Scientist: The target is a carboxypeptidase family protein from Actinoplanes: MARPLTPPTQRAGRVVDTSGRPVPYAIVVIVSGSVPMPEIALRTDADGRFGLRLPPGIFTLRAHGPDGSGDTAVEAGTAGDEIVITITPQTVAEGE

The starting minibinder is: SEKEEALEIIRDLKDYVKRLMKKFKNRPLKQDILKHLYEWLEDVADDVEEHGVSLDNAKQLKNIILILKQIDPDGSKELKELKRRVRRLIKRNQ

A model of the two together, with the target as the first chain:
Amino acid sequence: MARPLTPPTQRAGRVVDTSGRPVPYAIVVIVSGSVPMPEIALRTDADGRFGLRLPPGIFTLRAHGPDGSGDTAVEAGTAGDEIVITITPQTVAEGE
Amino acid sequence: SEKEEALEIIRDLKDYVKRLMKKFKNRPLKQDILKHLYEWLEDVADDVEEHGVSLDNAKQLKNIILILKQIDPDGSKELKELKRRVRRLIKRNQ
Repeated sequence: MARPLTPPTQRAGRVVDTSGRPVPYAIVVIVSGSVPMPEIALRTDADGRFGLRLPPGIFTLRAHGPDGSGDTAVEAGTAGDEIVITITPQTVAEGE
Repeated sequence: SEKEEALEIIRDLKDYVKRLMKKFKNRPLKQDILKHLYEWLEDVADDVEEHGVSLDNAKQLKNIILILKQIDPDGSKELKELKRRVRRLIKRNQ
């Protein structure tokens, strides 16, 4: 039997450095996804946290902080753990 | 005044971001970041207009400059001067 469509769910996330410390005021973008998304960048708050609604699918998110960037893959459509993006000290490069 | 200095820095940053949007017109992820940075600068300008310069809004400007340096590593001279000006705002508001 086909499963019902899962509506978009709110996902919480945080951006951290390699020591696990929060990275406030970073930018999070959706690099790619299995479904179309608006071109919307998000910023983290003073505690390094962000939130977004994701429809079911697989997405790559990228965070840009003051000291570098990092990517993570996210599977959305079911309840999931907090998204964690780890920034490493590197110059920003667009993939692709 | 300190408020006017911060608003000038923001204006210069917005102009710089617009130039980068042209430079990176064929780089869609950089475009997404630059569009958000422009909106973020507008938000910081509104905050400065309404509440004046604070440690928090000055640190936001520093973070925007550092992200811009990652996006455009070759453009460092103009950003270096803006970063110096923001550091003075931060020191004044510690």

Colleague: Every structure and binding outcome here is computed, not measured.

Scientist: The first trial makes p.Asp56Asn and p.Gln70Asp in the binder. Asp56 hydrogen-bonds to target Tyr25, and Gln70 to the backbone of target Gly65. What happens?

Colleague: The pair is predicted to be very harmful, leaving no reliable binding pose. Aspartate may be too short to replace Gln70, though either substitution could be responsible.

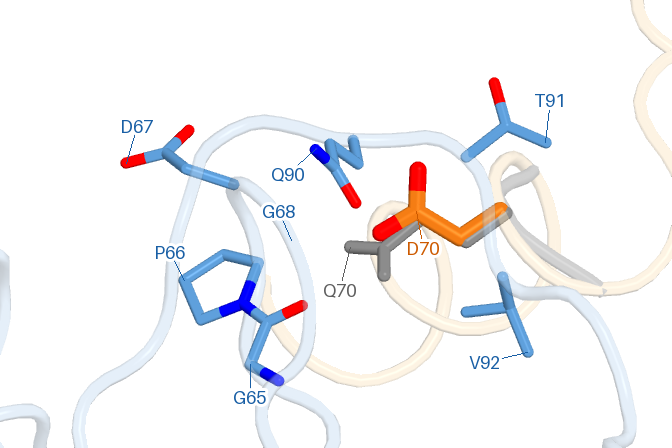
p.Gln70Asp overlaid on the starting pose near target Gly65 and Gly68, with the old side chain gray, the new orange and target residues blue. These views use one predicted model apiece and draw its polar contacts as dashes; the description keeps to bonds found in a majority of the models.

Scientist: What about p.Leu29Ile with p.Glu39Gln? Leu29 rests on target Val31, while Glu39 grazes target Arg43.

Colleague: The modelled interaction gets stronger, and this becomes the template, the design that further substitutions build on. Ile29 keeps Val31, Gln39 has no lasting contact, and binder Asp32 gains a hydrogen bond to the backbone of target Ile40. The helix may sit slightly differently, but neither substitution can be credited alone.

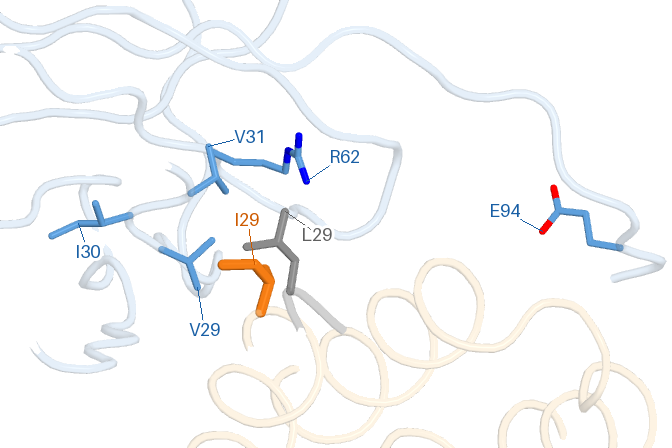
p.Leu29Ile near target Val29 and Val31.

Scientist: Next come p.Gln70Thr and p.Arg87Asn. Gln70 now hydrogen-bonds to target His64 as well as Gly65; Arg87 brushes target Glu96.

Colleague: That scores far below the template and cannot be placed confidently. Threonine probably lacks the reach for those bonds.

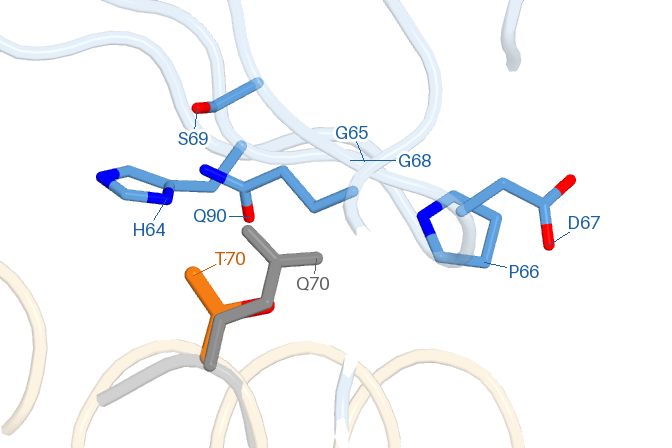
p.Gln70Thr overlaid on the template's pose near target His64 and Gly65.

Scientist: And p.Ile33Leu with p.Gln70Met? Ile33 lies against target Ile27 and Val29, and Gln70 has those same bonds.

Colleague: It is expected to be a much weaker binder, with no settled pose. Methionine has length but no amide, which may matter, as may leucine's different branching.

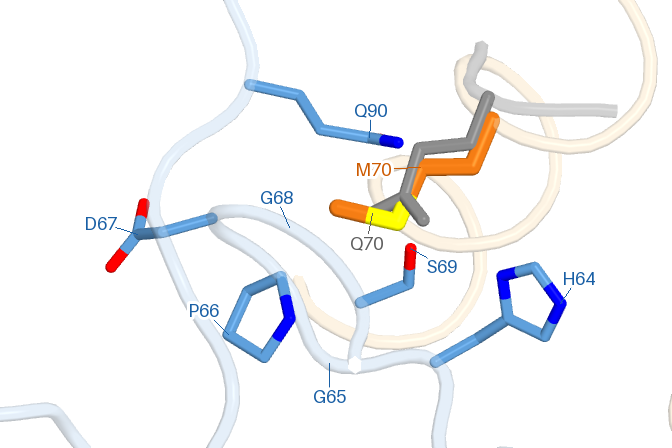
p.Gln70Met overlaid on the template's pose near target His64 and Gly65.

Scientist: Take p.Ile33His and p.His36Val. Alongside Ile33's hydrophobic patch, His36 touches target Ile27 and Leu42 and hydrogen-bonds to target Arg43 and the Ala41 backbone.

Colleague: These are computed to be highly unfavorable, and the placement becomes uncertain. Plausibly, histidine is too polar for that patch, while valine's side chain cannot hydrogen-bond.

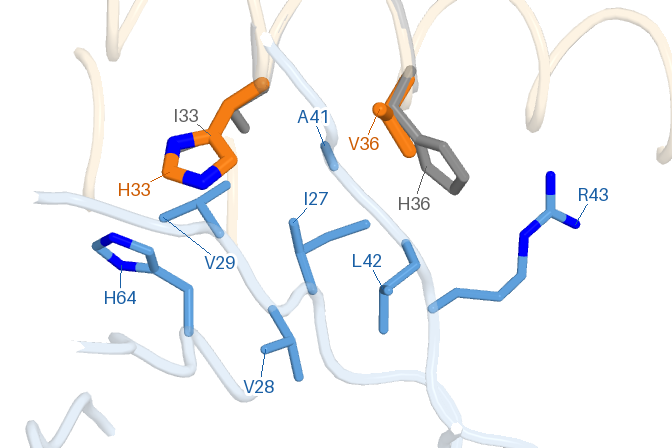
p.His36Val and p.Ile33His overlaid on the template's pose near target Ile27, Val29 and Ala41.

Scientist: How do p.Asn63Pro and p.Arg87Val fare? Asn63 starts out bonded to the backbone of target Pro24 and touching target Tyr25 and Pro66; Arg87 skims Glu96.

Colleague: The modelled interaction gets far weaker, without a dependable pose. Proline may disrupt the third helix, although Arg87 changes too.

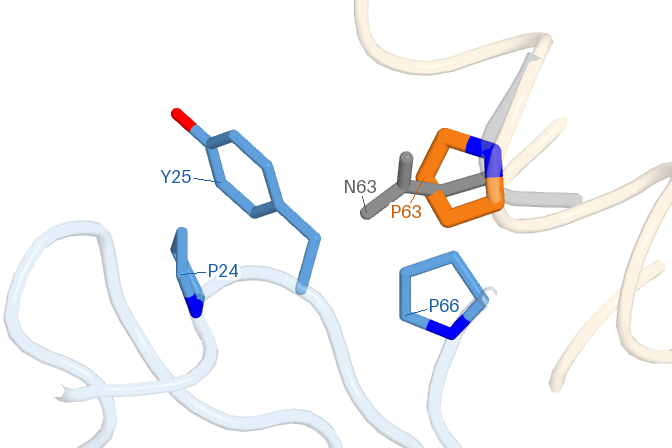
p.Asn63Pro overlaid on the template's pose near target Pro24, Tyr25 and Pro66.

Scientist: Then p.Pro28Ala and p.Lys83Glu? The old residues only graze target Glu39 and Glu96, respectively.

Colleague: The variant scores far below the template and has no convincing pose. Such faint contacts don't explain that, though glutamate might repel the target's acidic tail.

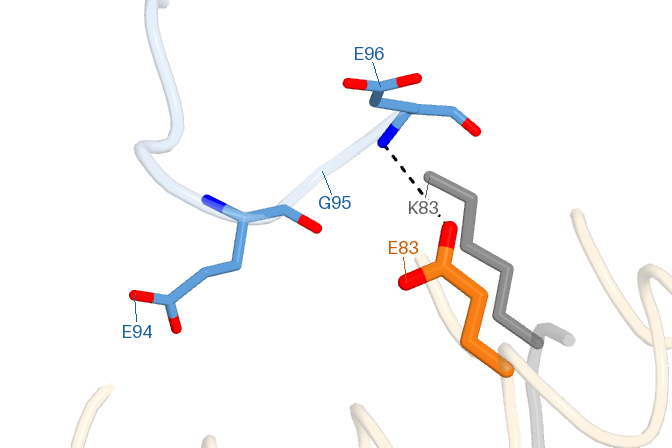
p.Lys83Glu near target Glu94 and Glu96.

Scientist: Consider p.Ile29Leu with p.Asp32Tyr. Ile29 touches target Val31. Asp32 bonds to the backbone of target Ile40 and Ala41 but sits near negatively charged target Glu39.

Colleague: This is expected to be a weaker binder. Leu29 keeps Val31, and Tyr32 meets target Val29 and Ile40 without the backbone bonds. Binder Ile33 loses Ile27 and His36 loses Arg43, so the bulky ring may displace the helix.

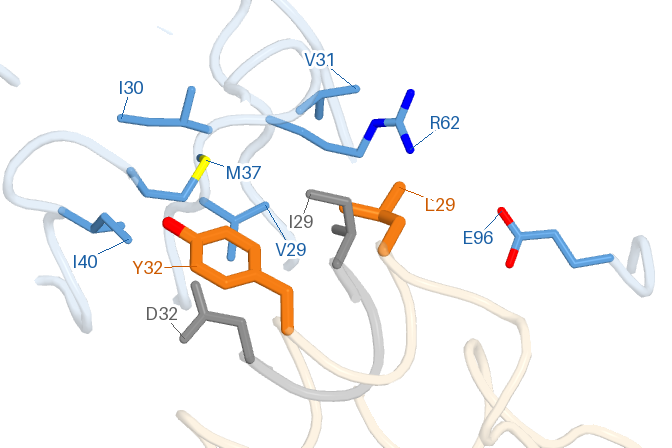
p.Asp32Tyr and p.Ile29Leu near target Val29, Val31 and Ile40.

Scientist: What about p.Asp32Met and p.His36Gln? Asp32 again neighbors target Glu39, and His36 bonds to target Ala41 and Arg43.

Colleague: Together they are predicted to be helpful, giving a new template. Met32 lies along target Glu39 and Ile40, Gln36 preserves histidine's hydrogen bonds, and binder Ile67 gains contact with target Gly65. A flexible, neutral chain at 32 may relieve repulsion without tyrosine's crowding, though its share is not isolated.

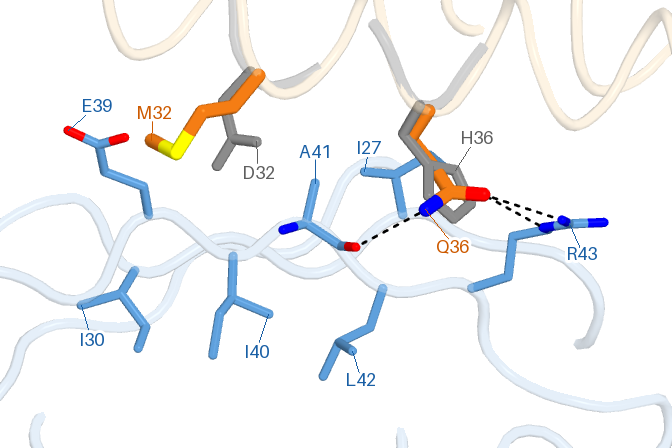
p.His36Gln and p.Asp32Met near target Glu39, Ile40, Ala41 and Arg43.

Scientist: Now p.Gln36Met and p.Leu66Val. Gln36 holds those bonds, and binder Leu66 leans on target Pro66.

Colleague: The modelled interaction gets much weaker, and no clear pose emerges. Like valine earlier, methionine at 36 presumably cannot supply the bonds. Val66 also has less reach than leucine.

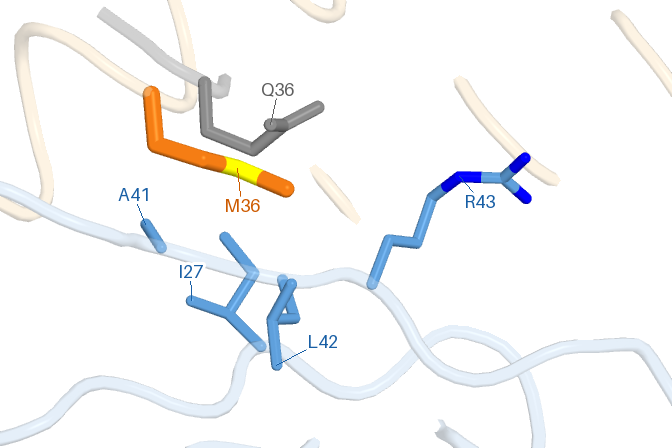
p.Gln36Met near target Ile27, Ala41 and Arg43.

Scientist: And p.Lys69Ser with p.Gln70Met? Lys69 brushes target Val92, while Gln70 bonds to target His64 and Gly65.

Colleague: They are computed to be strongly unfavorable, with no trustworthy pose. Met70 has now fared badly with different partners, which points toward the missing amide.

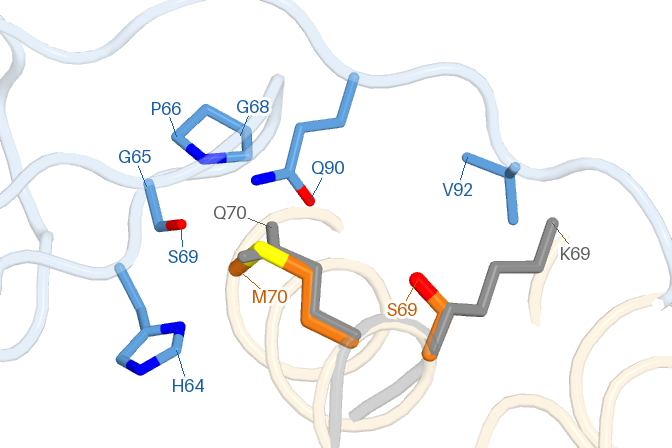
p.Gln70Met and p.Lys69Ser overlaid on the template's pose near target His64, Gly65 and Val92.

Scientist: What of p.Asn63Ile and p.Leu66Arg? In this template, both old residues touch just target Pro66.

Colleague: The design scores above the template and replaces it. Ile63 covers target Tyr25 and Pro66. Arg66 keeps the Pro66 contact, bonds to its backbone and forms a salt bridge with target Asp67. Binder Ile33 also reaches target His64. Nonpolar packing against the rings and charge pairing at the loop probably both contribute.

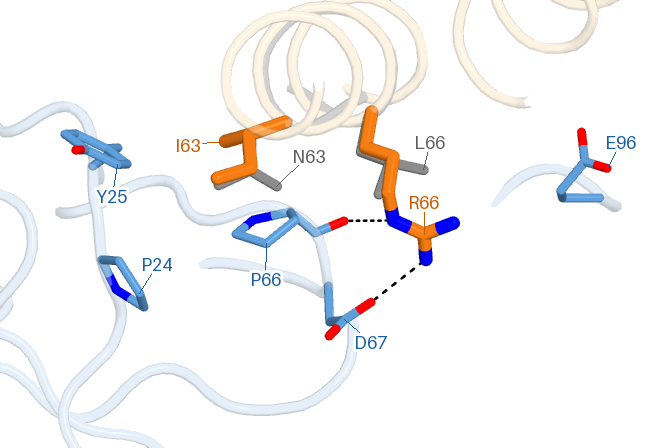
p.Asn63Ile and p.Leu66Arg near target Tyr25, Pro66 and Asp67.

Scientist: Next are p.Asp43Arg and p.Ile67Lys. Binder Asp43 forms a salt bridge with target Arg43, and Ile67 sits against target His64 and Gly65.

Colleague: A far weaker binder is expected, with no reliable placement. Arginine would face a like charge, and lysine may bury a charge where a hydrophobic residue fits.

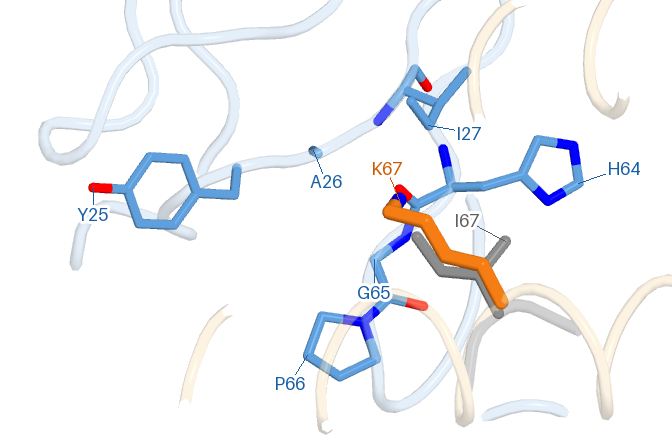
p.Ile67Lys overlaid on the template's pose near target Ile27, His64 and Gly65.

Scientist: How about p.Leu37Ala with p.Trp40Met? Both old residues touch target Ile27, and Trp40 also spans target Tyr25 and Arg43.

Colleague: They are predicted to be very harmful, leaving the pose unresolved. Smaller side chains probably leave the interface's hydrophobic center poorly filled.

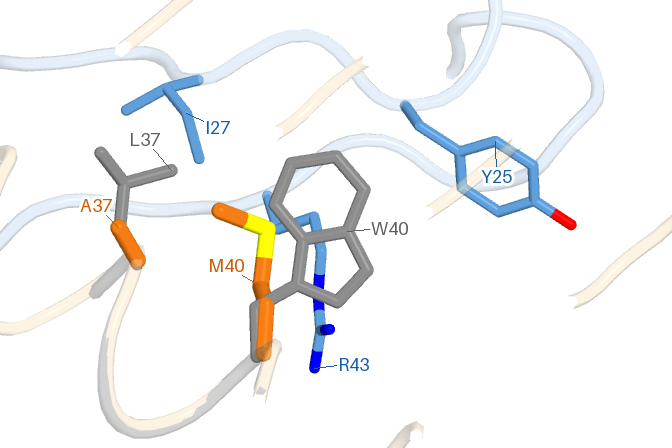
p.Trp40Met and p.Leu37Ala overlaid on the template's pose near target Tyr25, Ile27 and Arg43.

Scientist: Take p.Arg66Ile and p.Gln70Asn. Arg66 pairs with target Asp67. Gln70 now bonds to the backbone of target Gly65 and Pro66 and touches target Gly68 and Gln90.

Colleague: This scores far below the template. Ile66 keeps Pro66 but loses the polar contacts, Asn70 only grazes Gly65, and binder Ile67 loses His64 and Gly65. Asparagine has the amide but apparently not the reach.

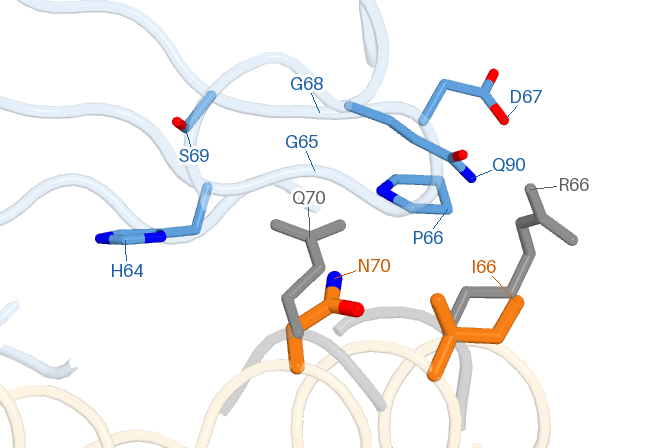
p.Gln70Asn and p.Arg66Ile near target Gly65, Pro66 and Asp67.

Scientist: And p.Ile33Ala with p.Gln70Gly? Ile33 contacts target Ile27, Val29 and His64, while Gln70 grips that same loop.

Colleague: The modelled interaction gets much weaker. Ala33 hardly reaches Ile27 and Val29, and Gly70 holds no steady contact. Binder Lys35 gains a salt bridge with target Glu39, seemingly too little to compensate.

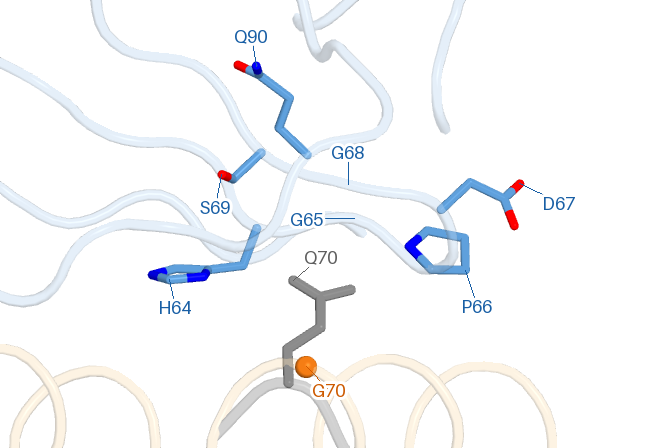
p.Gln70Gly near target Gly65, Pro66 and Gly68.

Scientist: Which design comes out best overall?

Colleague: The one carrying p.Leu29Ile, p.Asp32Met, p.His36Gln, p.Glu39Gln, p.Asn63Ile and p.Leu66Arg. It is expected to be a far stronger binder than the start, with a confidently predicted interface: SEKEEALEIIRDLKDYVKRLMKKFKNRPIKQMILKQLYQWLEDVADDVEEHGVSLDNAKQLKIIIRILKQIDPDGSKELKELKRRVRRLIKRNQ

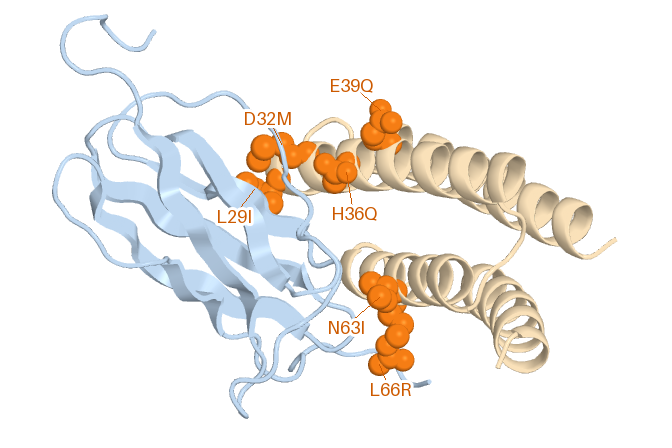
The final complex, target pale blue and binder pale orange, with side chains that differ from the start as orange spheres.

Scientist: So what does this target want from a binder?

Colleague: The predictions favor hydrophobic cover from the binder's second helix: Ile29, Ile33, Leu37 and Trp40 over target Val31, Val29, Ile27 and Tyr25. Beside them, they favor flexible, neutral Met32 near target Glu39, a hydrogen-bonding residue such as Gln36 at the target's Ala41 backbone, and acidic Asp43 opposite target Arg43.

On the third helix, they favor Asp56 bonded to target Tyr25, nonpolar Ile63 and Ile67 against the target's Tyr25 and His64–Pro66 stretch, and Arg66 paired with target Asp67. Gln70's long amide reaches that loop's backbone, and every variant replacing it scores far lower.

Since the substitutions come in pairs, individual effects remain inferences. Still, the predictions argue against shrinking or charging the hydrophobic residues, removing the hydrogen-bonding groups at 36 and 70, placing a bulky ring at 32 or proline at 63, and setting like charges face to face.